Interviewer: The target is a GyrI-like small molecule binding domain-containing protein from Bacillales: MEIVIETILNIEGNRGLRRGTFHVLDREFKKNPTFTAAVTAYEWIQSQIRESGFRQTVIEKVTWNENNDITEDVKQIRPIIKDDLPF

The starting antibody Fv, numbered sequentially along each chain, is: VH: QVQLVESGGGVVRPGRSLRLSCAASGFTDIRATINWVRQAPGKGLEWVAYIHLQNSVTYYRDSVKGRFTISRDDSKNTLYLQMNSLRTEDTAVYYCARRPFLIISPLGPSDDIDVWGLGTTVTVSS VL: DIVMTQSPLSLSVTPGEPASISCRSSQSLEDSDGISSLDWYLQKPGHSPQLLIYLASNRESGVPDRFSGSGSGTEYTLKISRVEAEDVGVYYCMQDLEDPPTFGQGTKLEIK

The two are predicted to dock like this:
């Protein structure tokens, strides 16, 4: 399914609004809609930070489909870390 | 690397209870679901239940709903399957399996992979 | 529940020859974007299942490229271009479009 994500990022004092359309898997969305949107937004924000040259970035607001504020949900997303130790 | 180890299987009479454990070693991303899948002797795979690690939402197949309950102990990095009112048709090897969250956006693939335990055997007989 | 039907239920193959396993669903497995929510698993003798193919046609990491998946709607196929001895076991298709997830009954692959 498609969702629209809007971000307001502050990159070293410069605020920018970006809007993107993203495909998410229906089977993931049905299990946790808010989380699916938040992970998608998180990955997009990481790509925006990379495009900026890894400048200091503050996440000011993130929404999906206009009215669903996921700002705090996005801030709680953690990068995937491989653990080669058994514990 | 995430590893899953099931335990708690055994032989019980119908109507009794068992509690299975699924112990995770390694870092388990909250994006994943943990699934219980069973396999009766000489039969195919049957999905039983899942828990989404981010919000602890559970879903159960109809034949076990009300009898089986997933719970979690984050301090032990362990999930439990409480199986009450066991029936002979519940006899199976029980696997816990981690299914990763899949991303199809242009943001790139996850390194996350599907992980299965070795299984624990439950036998319900009179 | 979505019923998954596999064909054949048993397959005996000479090493080096191709193999093909079919999976049919009682309703379309295509999501709202036309992506098929159909996964393939292999259970080798004495082992737990392992994922081979996800979303009909995507190979899991570490799966040899002799394995391929295809299909749409209600009909799906797993192909092995050249069967090797290590490919023996039971193959399952599984849908995860609708809860509960459901498996096919399995296809046992043996070497002649």
């Amino acid at each position: 399914m498609e969702i629209v994500i809007e971000t307001i990022l502050n990159i070293e004092g410069n605020r920018g609004l970006r809007r993107g359309t993203f495909h998410v898997l229906d089977r993931e969305f049905k299990k946790n809609p808010t989380f699916t949107a938040a992970v998608t937004a998180y990955e997009w924000i990481q790509s925006q930070i990379r495009e900026s040259g890894f400048r200091q970035t503050v996440i000011e607001k993130v929404t999906w489909n206009e009215n669903n504020d996921i700002t705090e949900d996005v801030k709680q997303i953690r990068p995937i870390i491989k653990d080669d130790l058994p514990f | 690397q995430v590893q899953l180890v099931e335990s708690g299987g055994g032989v019980v009479r119908p109507g009794r209870s068992l509690r299975l454990s699924c112990a995770a070693s390694g870092f388990t991303d909250i994006r994943a679901t943990i699934n219980w899948v069973r396999q009766a002797p000489g039969k195919g795979l049957e999905w039983v239940a899942y828990i989404h690690l981010q919000n602890s939402v559970t879903y159960y197949r109809d034949s076990v709903k009300g009898r089986f309950t997933i719970s979690r102990d984050d301090s032990k990095n362990t999930l439990y399957l409480q199986m009450n009112s066991l029936r002979t048709e519940d006899t199976a090897v029980y696997y816990c399996a981690r299914r990763p969250f899949l991303i199809i956006s242009p943001l790139g693939p996850s390194d996350d992979i599907d992980v299965w335990g070795l299984g624990t055997t439950v036998t319900v007989s009179s | 529940d979505i019923v998954m039907t596999q064909s054949p239920l048993s397959l005996s193959v000479t090493p080096g020859e191709p193999a093909s396993i079919s999976c049919r669903s009682s309703q379309s497995l295509e999501d709202s974007d036309g992506i098929s929510s159909l996964d393939w698993y292999l259970q080798k003798p004495g082992h737990s299942p392992q994922l081979l193919i996800y979303l009909a046609s995507n190979r899991e990491s570490g799966v040899p490229d002799r394995f391929s998946g295809s299909g749409s709607g209600t009909e799906y196929t797993l192909k092995i271009s050249r069967v090797e001895a290590e490919d023996v076991g039971v193959y399952y298709c599984m849908q995860d479009l609708e809860d509960p997830p459901t498996f096919g009954q399995g296809t046992k692959l043996e070497i002649k």

Designer: Every structure and binding outcome here is predicted, not measured.

Interviewer: What comes of heavy-chain I30N, H52Y and N55D with light-chain L97W?

Designer: The modelled interface improves, and this variant becomes the parent. Heavy-chain Asn30 hydrogen-bonds to the target backbone at Gln76 and Arg78, where isoleucine offered no polar side chain. Heavy-chain Asp55 gains a hydrogen bond to target Asn32, while Tyr52 keeps histidine's packing partners. Light-chain Trp97 adds packing against target Asp26, Arg27 and Lys30. No single edit can take the credit.

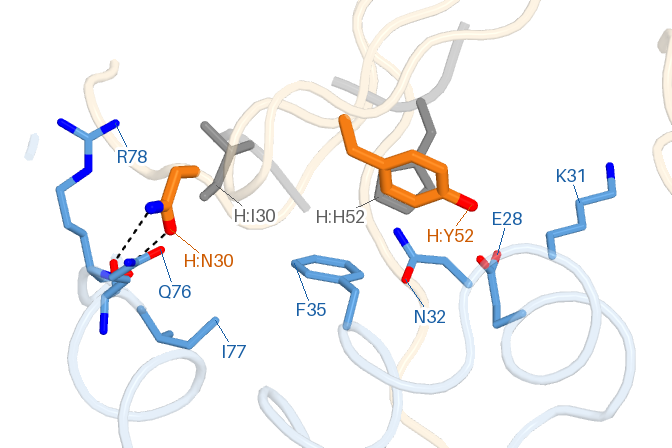
Heavy-chain H52Y and I30N near target Asn32, Phe35 and Arg78, with old side chains gray, new ones orange and target residues blue. The close-ups each come from a single predicted structure, whose polar contacts are dashed; the text goes by what most predictions agree on, which may be fewer bonds.

Interviewer: And heavy-chain Y52F and F101E with light-chain S32D and D99M?

Designer: That ranks lower. Heavy-chain Glu101 puts an acid beside target Glu28, where phenylalanine packed. Light-chain Asp32 trades hydrogen bonds to target Asp26 for likely repulsion, and Met99 loses the salt bridge to target Lys31.

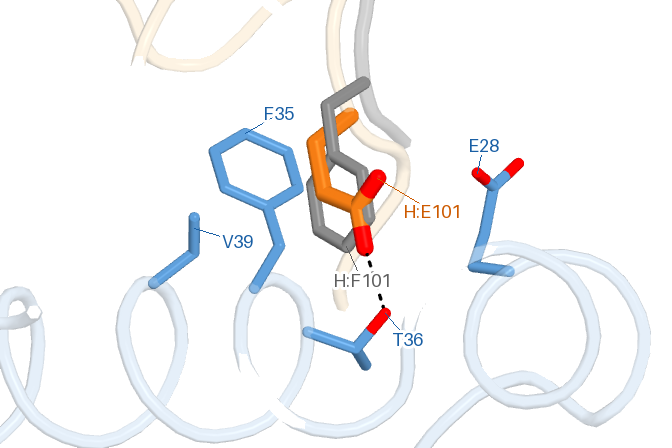
Heavy-chain F101E with target Glu28, Phe35, Thr36 and Val39.

Interviewer: What about heavy-chain N30I, R31W and F101Q with light-chain E98D?

Designer: The calculation strongly disfavors it. Heavy-chain Ile30 loses asparagine's hydrogen bonds, Trp31 gives up arginine's salt bridge to target Glu43, and Gln101 no longer reaches target Thr36 or Val39. Light-chain Asp98 preserves the bridge to target Lys30, so the heavy-chain edits seem likelier causes.

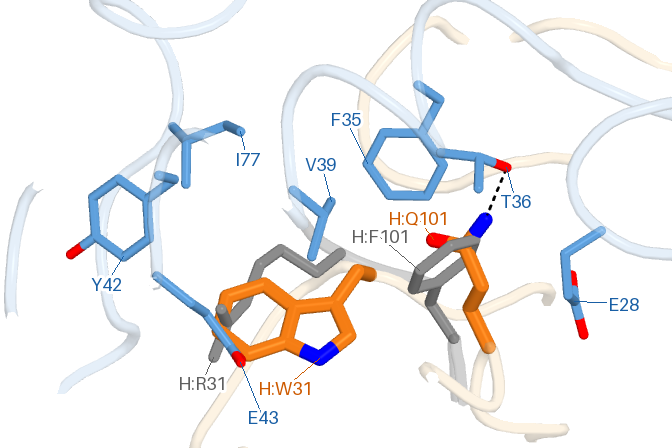
Heavy-chain R31W and F101Q near target Phe35, Val39 and Glu43.

Interviewer: How do heavy-chain D55S, F101Y and I103L fare with light-chain E98R?

Designer: The modelled interface deteriorates. The pose shifts, heavy-chain Ser55 loses the bond to target Asn32, and Tyr101 retains only target Phe35 from phenylalanine's partners. Light-chain Arg98 faces target Lys30 with a like charge, replacing a salt bridge.

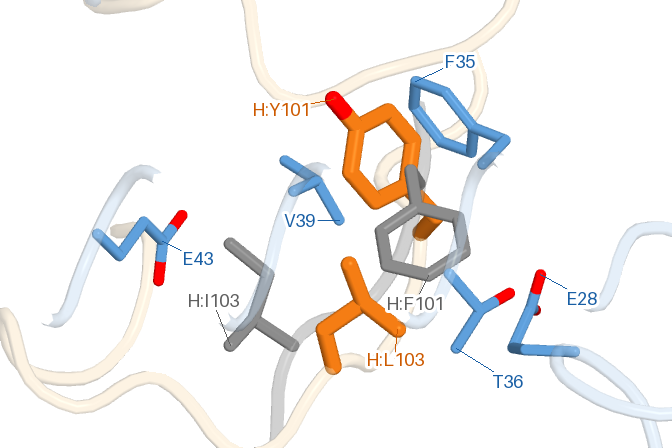
Heavy-chain F101Y and I103L near target Glu28, Phe35 and Val39.

Interviewer: Take heavy-chain Y52F and D55L with light-chain W97P.

Designer: This ranks far worse. No reliable pose emerges, so contacts cannot explain it. Removing tryptophan's broad packing surface and aspartate's hydrogen bond may contribute.

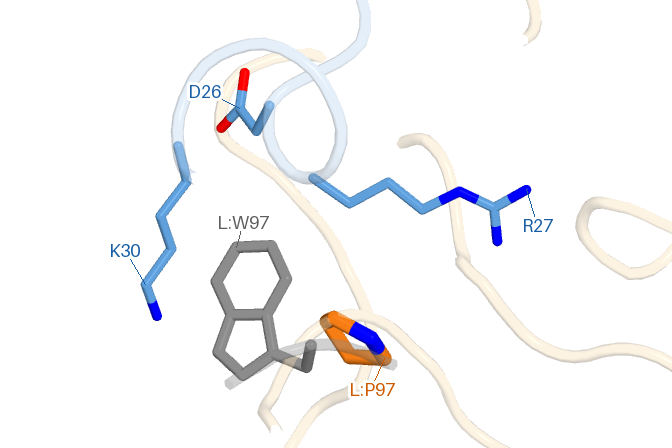
Light-chain W97P with target Asp26, Arg27 and Lys30.

Interviewer: And heavy-chain D29N, N30I and Y52H with light-chain W97L?

Designer: It is predicted to bind worse. Three edits restore starting residues. Heavy-chain Ile30 loses the bonds to the target backbone, and His52 lets go of target Asn32. Light-chain Leu97 keeps its backbone hydrogen bond to target Lys30 but lacks tryptophan's packing.

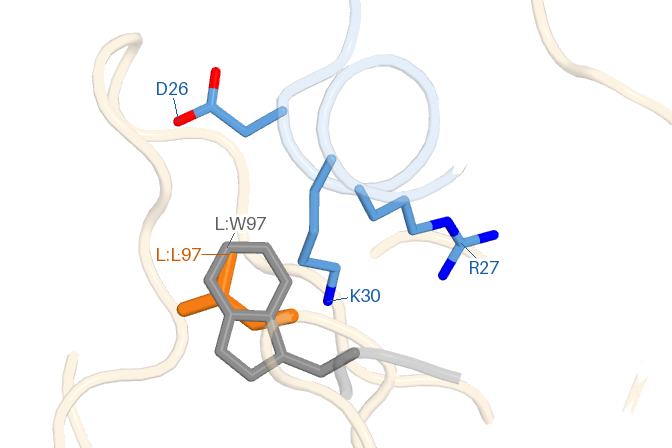
Light-chain W97L with target Asp26, Arg27 and Lys30.

Interviewer: What happens with heavy-chain F101L, I104P and L107F plus light-chain E60Y?

Designer: The variant ranks higher and becomes the parent. Heavy-chain Leu101 still lies against target Glu28, Phe35 and Val39, suggesting that a ring is unnecessary there. Heavy-chain Pro104 keeps isoleucine's partners, while the larger Phe107 adds target Phe22 and Trp44. Light-chain position 60 makes no stable contact either way.

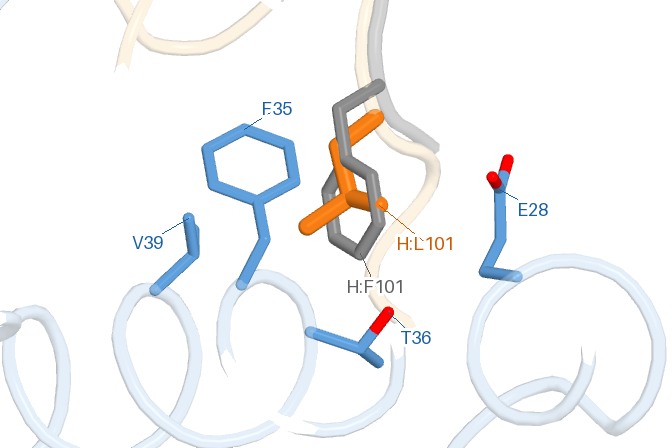
Heavy-chain F101L with target Glu28, Phe35, Thr36 and Val39.

Interviewer: How about heavy-chain R31K and Y52L with light-chain D33L and I35Y?

Designer: The modelled interface deteriorates sharply. Heavy-chain Lys31 preserves the bridge to target Glu43, but Leu52 loses target Asn32. Light-chain Leu33 cannot make aspartate's hydrogen bonds to target Met1 and His23, while Tyr35 still touches target Leu25. The lost polar contacts may matter.

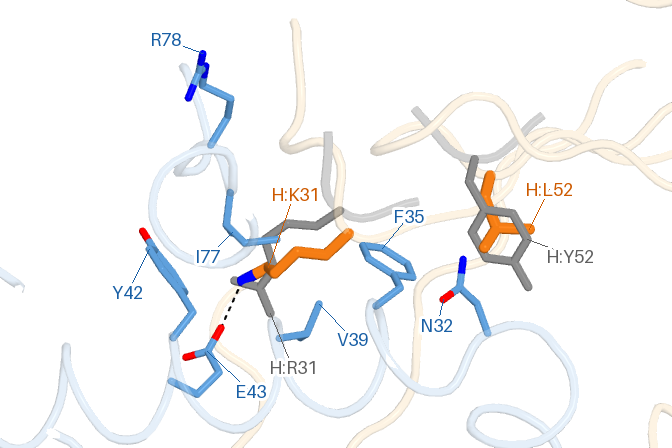
Heavy-chain R31K and Y52L near target Asn32, Phe35 and Glu43.

Interviewer: And heavy-chain D55P with light-chain I35T, S37T and D99G?

Designer: It ranks far lower. Heavy-chain Pro55 gains packing and bonds to target Asn32 through its backbone, and both light-chain threonines touch the target. Light-chain Gly99, however, loses the salt bridge to target Lys31, as methionine did, which is a plausible cost.

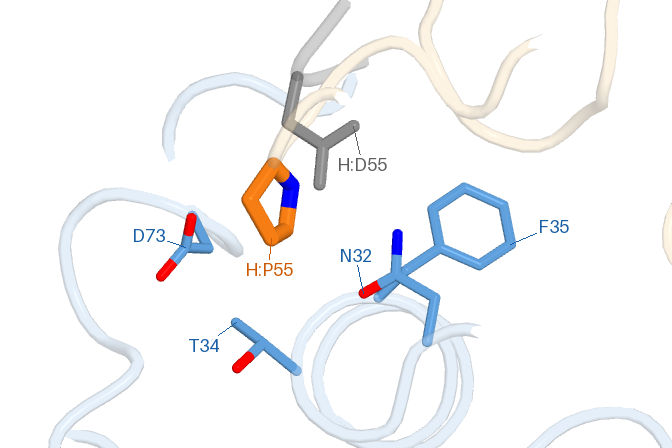
Heavy-chain D55P near target Asn32, Thr34 and Phe35.

Interviewer: What do heavy-chain T28S and R99S do with light-chain S32E?

Designer: Predicted binding is much worse. Heavy-chain Ser28 loses a backbone pairing with target Ile81, and Ser99 drops arginine's bridge to target Glu28. Light-chain Glu32, like aspartate earlier, replaces hydrogen bonds to target Asp26 with a like charge.

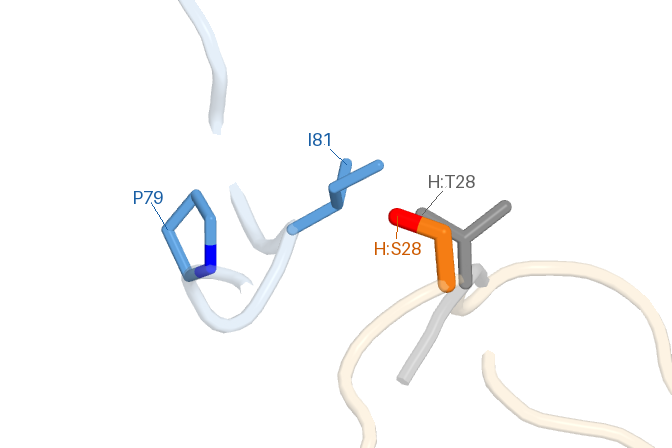
Heavy-chain T28S with target Pro79 and Ile81.

Interviewer: Consider heavy-chain A32Y, P109G and D112G.

Designer: The calculation favors this variant, making it the parent. None of the new residues steadily touches the target, so direct contacts don't explain why. The glycines might let their loop settle differently. Elsewhere, heavy-chain Gln54 and Asn77 gain hydrogen bonds to the target backbone at Gln76 and Phe87, while heavy-chain Asn30 loses its bond to Gln76.

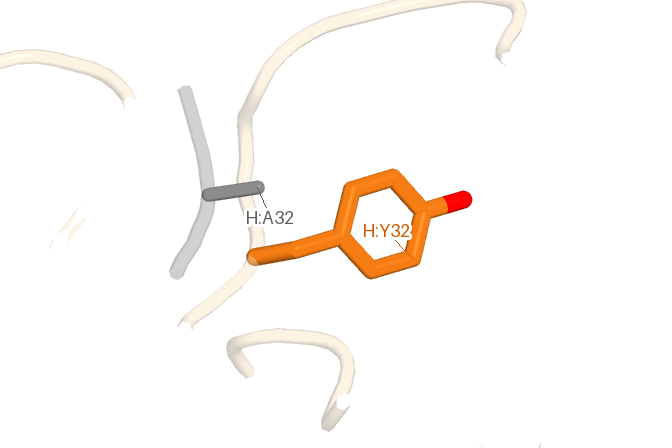
Heavy-chain A32Y, with no target residue near enough to draw.

Interviewer: And heavy-chain L102N and P106H with light-chain S32R and S37V?

Designer: It ranks about the same, so the parent stays. Heavy-chain Asn102 keeps the backbone bond to target Glu28, and position 106 stays out of steady contact. Light-chain Arg32 gains a salt bridge to target Asp26, while Val37 swaps a hydrogen bond to target Arg27 for packing. These changes may cancel.

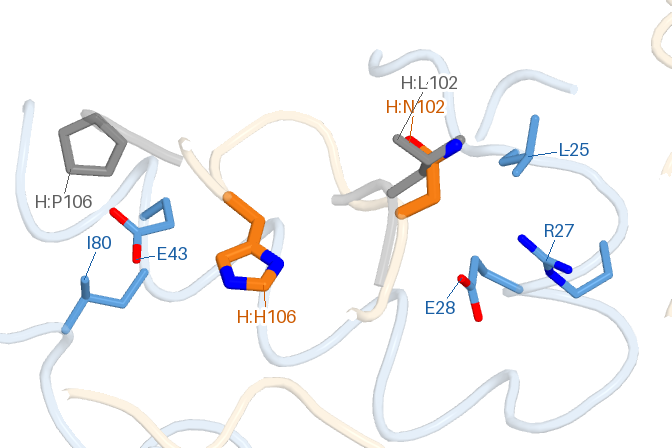
Heavy-chain L102N and P106H with target Leu25, Arg27 and Glu28.

Interviewer: What about heavy-chain N30H and D55A with light-chain D33R and I35L?

Designer: That is strongly disfavored by the calculation. Heavy-chain His30 picks up target Phe87, but Ala55 cannot keep aspartate's bond to target Asn32. Light-chain Arg33 still bonds to target His23, and position 35 still only grazes target Leu25. The contacts only partly explain so large a drop.

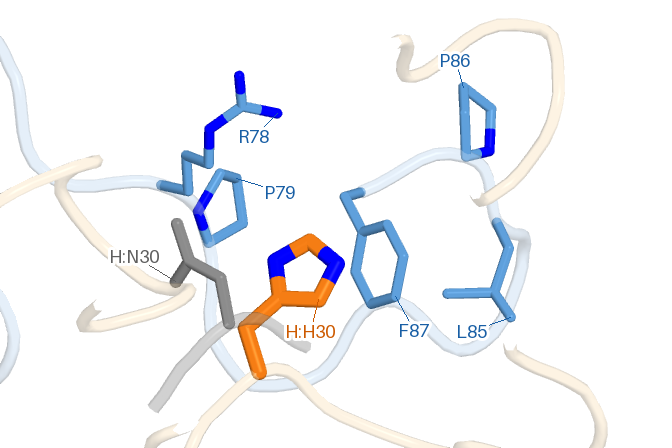
Heavy-chain N30H near target Arg78, Pro86 and Phe87.

Interviewer: How do heavy-chain P106Q and D111N fare with light-chain D96G?

Designer: The variant ranks far worse. Heavy-chain Asn111 hydrogen-bonds to target Arg27 and Glu28 but forfeits the Arg27 salt bridge. Light-chain Gly96 loses the bridge to target Lys31. Neutral replacements seem to suit this basic patch poorly.

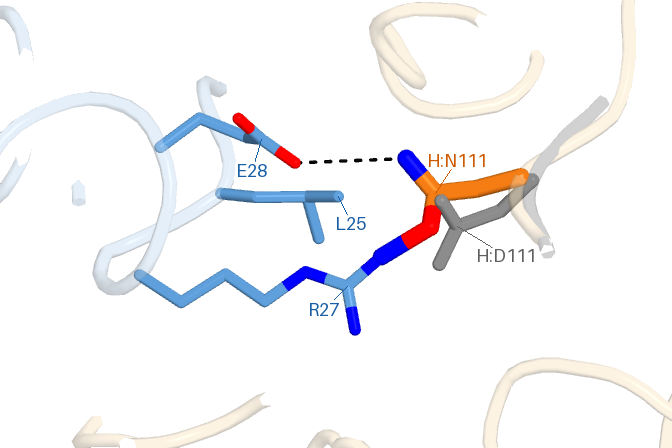
Heavy-chain D111N near target Leu25, Arg27 and Glu28, with the old binder laid onto the new pose.

Interviewer: And heavy-chain F27N, Y50G, L101Y and D111Q?

Designer: The modelled interface deteriorates greatly. Heavy-chain Tyr101 keeps leucine's partners, but Gln111 loses the bridge to target Arg27, and heavy-chain Leu102 loses its hold on target Leu25 and Glu28. This again suggests that the acid matters, though no variant isolates it.

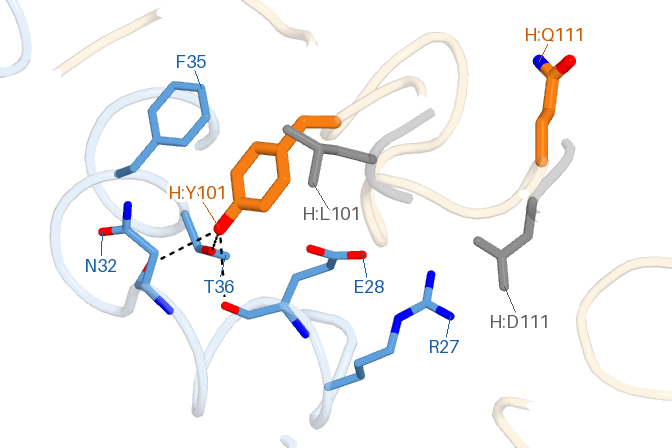
Heavy-chain L101Y and D111Q with target Arg27, Glu28 and Phe35.

Interviewer: What follows from heavy-chain D29T, L53F and R99E?

Designer: It is predicted to bind far worse. The pose shifts, and heavy-chain Thr29 and Phe53 lose contact with target Ile80 and Phe87, respectively. Heavy-chain Glu99 probably repels target Glu28, arginine's former salt-bridge partner.

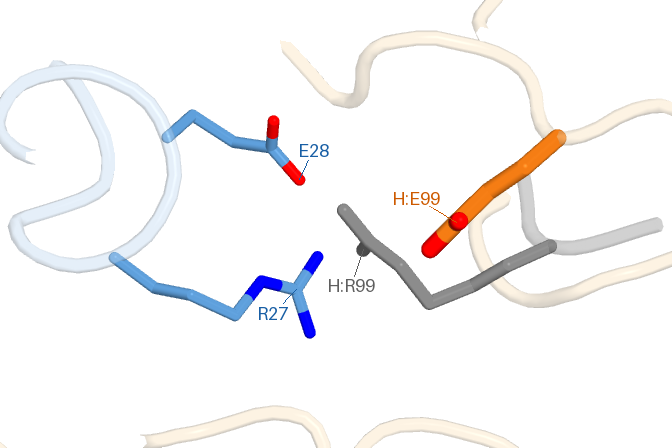
Heavy-chain R99E with target Arg27 and Glu28.

Interviewer: Which design ranks best overall?

Designer: The one carrying heavy-chain I30N, A32Y, H52Y, N55D, F101L, I104P, L107F, P109G and D112G, with light-chain E60Y and L97W. It ranks far higher than the start, with a confidently predicted interface: VH: QVQLVESGGGVVRPGRSLRLSCAASGFTDNRYTINWVRQAPGKGLEWVAYIYLQDSVTYYRDSVKGRFTISRDDSKNTLYLQMNSLRTEDTAVYYCARRPLLIPSPFGGSDGIDVWGLGTTVTVSS VL: DIVMTQSPLSLSVTPGEPASISCRSSQSLEDSDGISSLDWYLQKPGHSPQLLIYLASNRYSGVPDRFSGSGSGTEYTLKISRVEAEDVGVYYCMQDWEDPPTFGQGTKLEIK

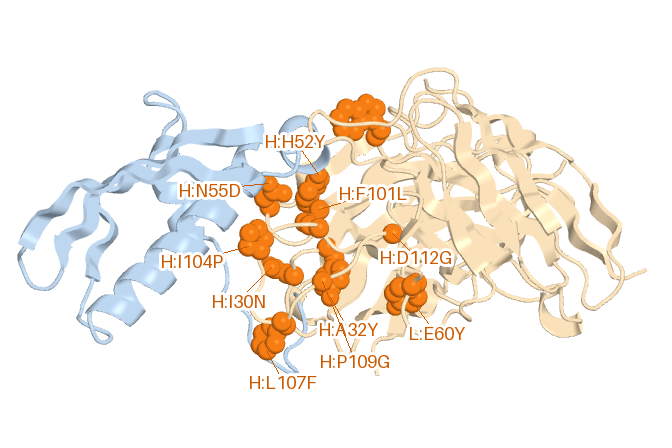
The final complex, with the target pale blue, the binder pale orange and side chains differing from the start as orange spheres.

Interviewer: What does this target want from a binder?

Designer: The predictions favor locally matched charges: acids at heavy-chain 111 for target Arg27 and light-chain 96 and 99 for target Lys31, and arginines at heavy-chain 31 and 99 for target Glu43 and Glu28. They favor nonpolar heavy-chain Leu101 and Ile103 around target Phe35, heavy-chain Tyr52 and Asp55 at target Asn32, and a broad light-chain Trp97 across target Asp26, Arg27 and Lys30.

They disfavor removing those salt bridges, or placing acids at light-chain 32 or heavy-chain 99 and 101, beside the target's own acids. Because the edits come in groups, each preference remains an inference.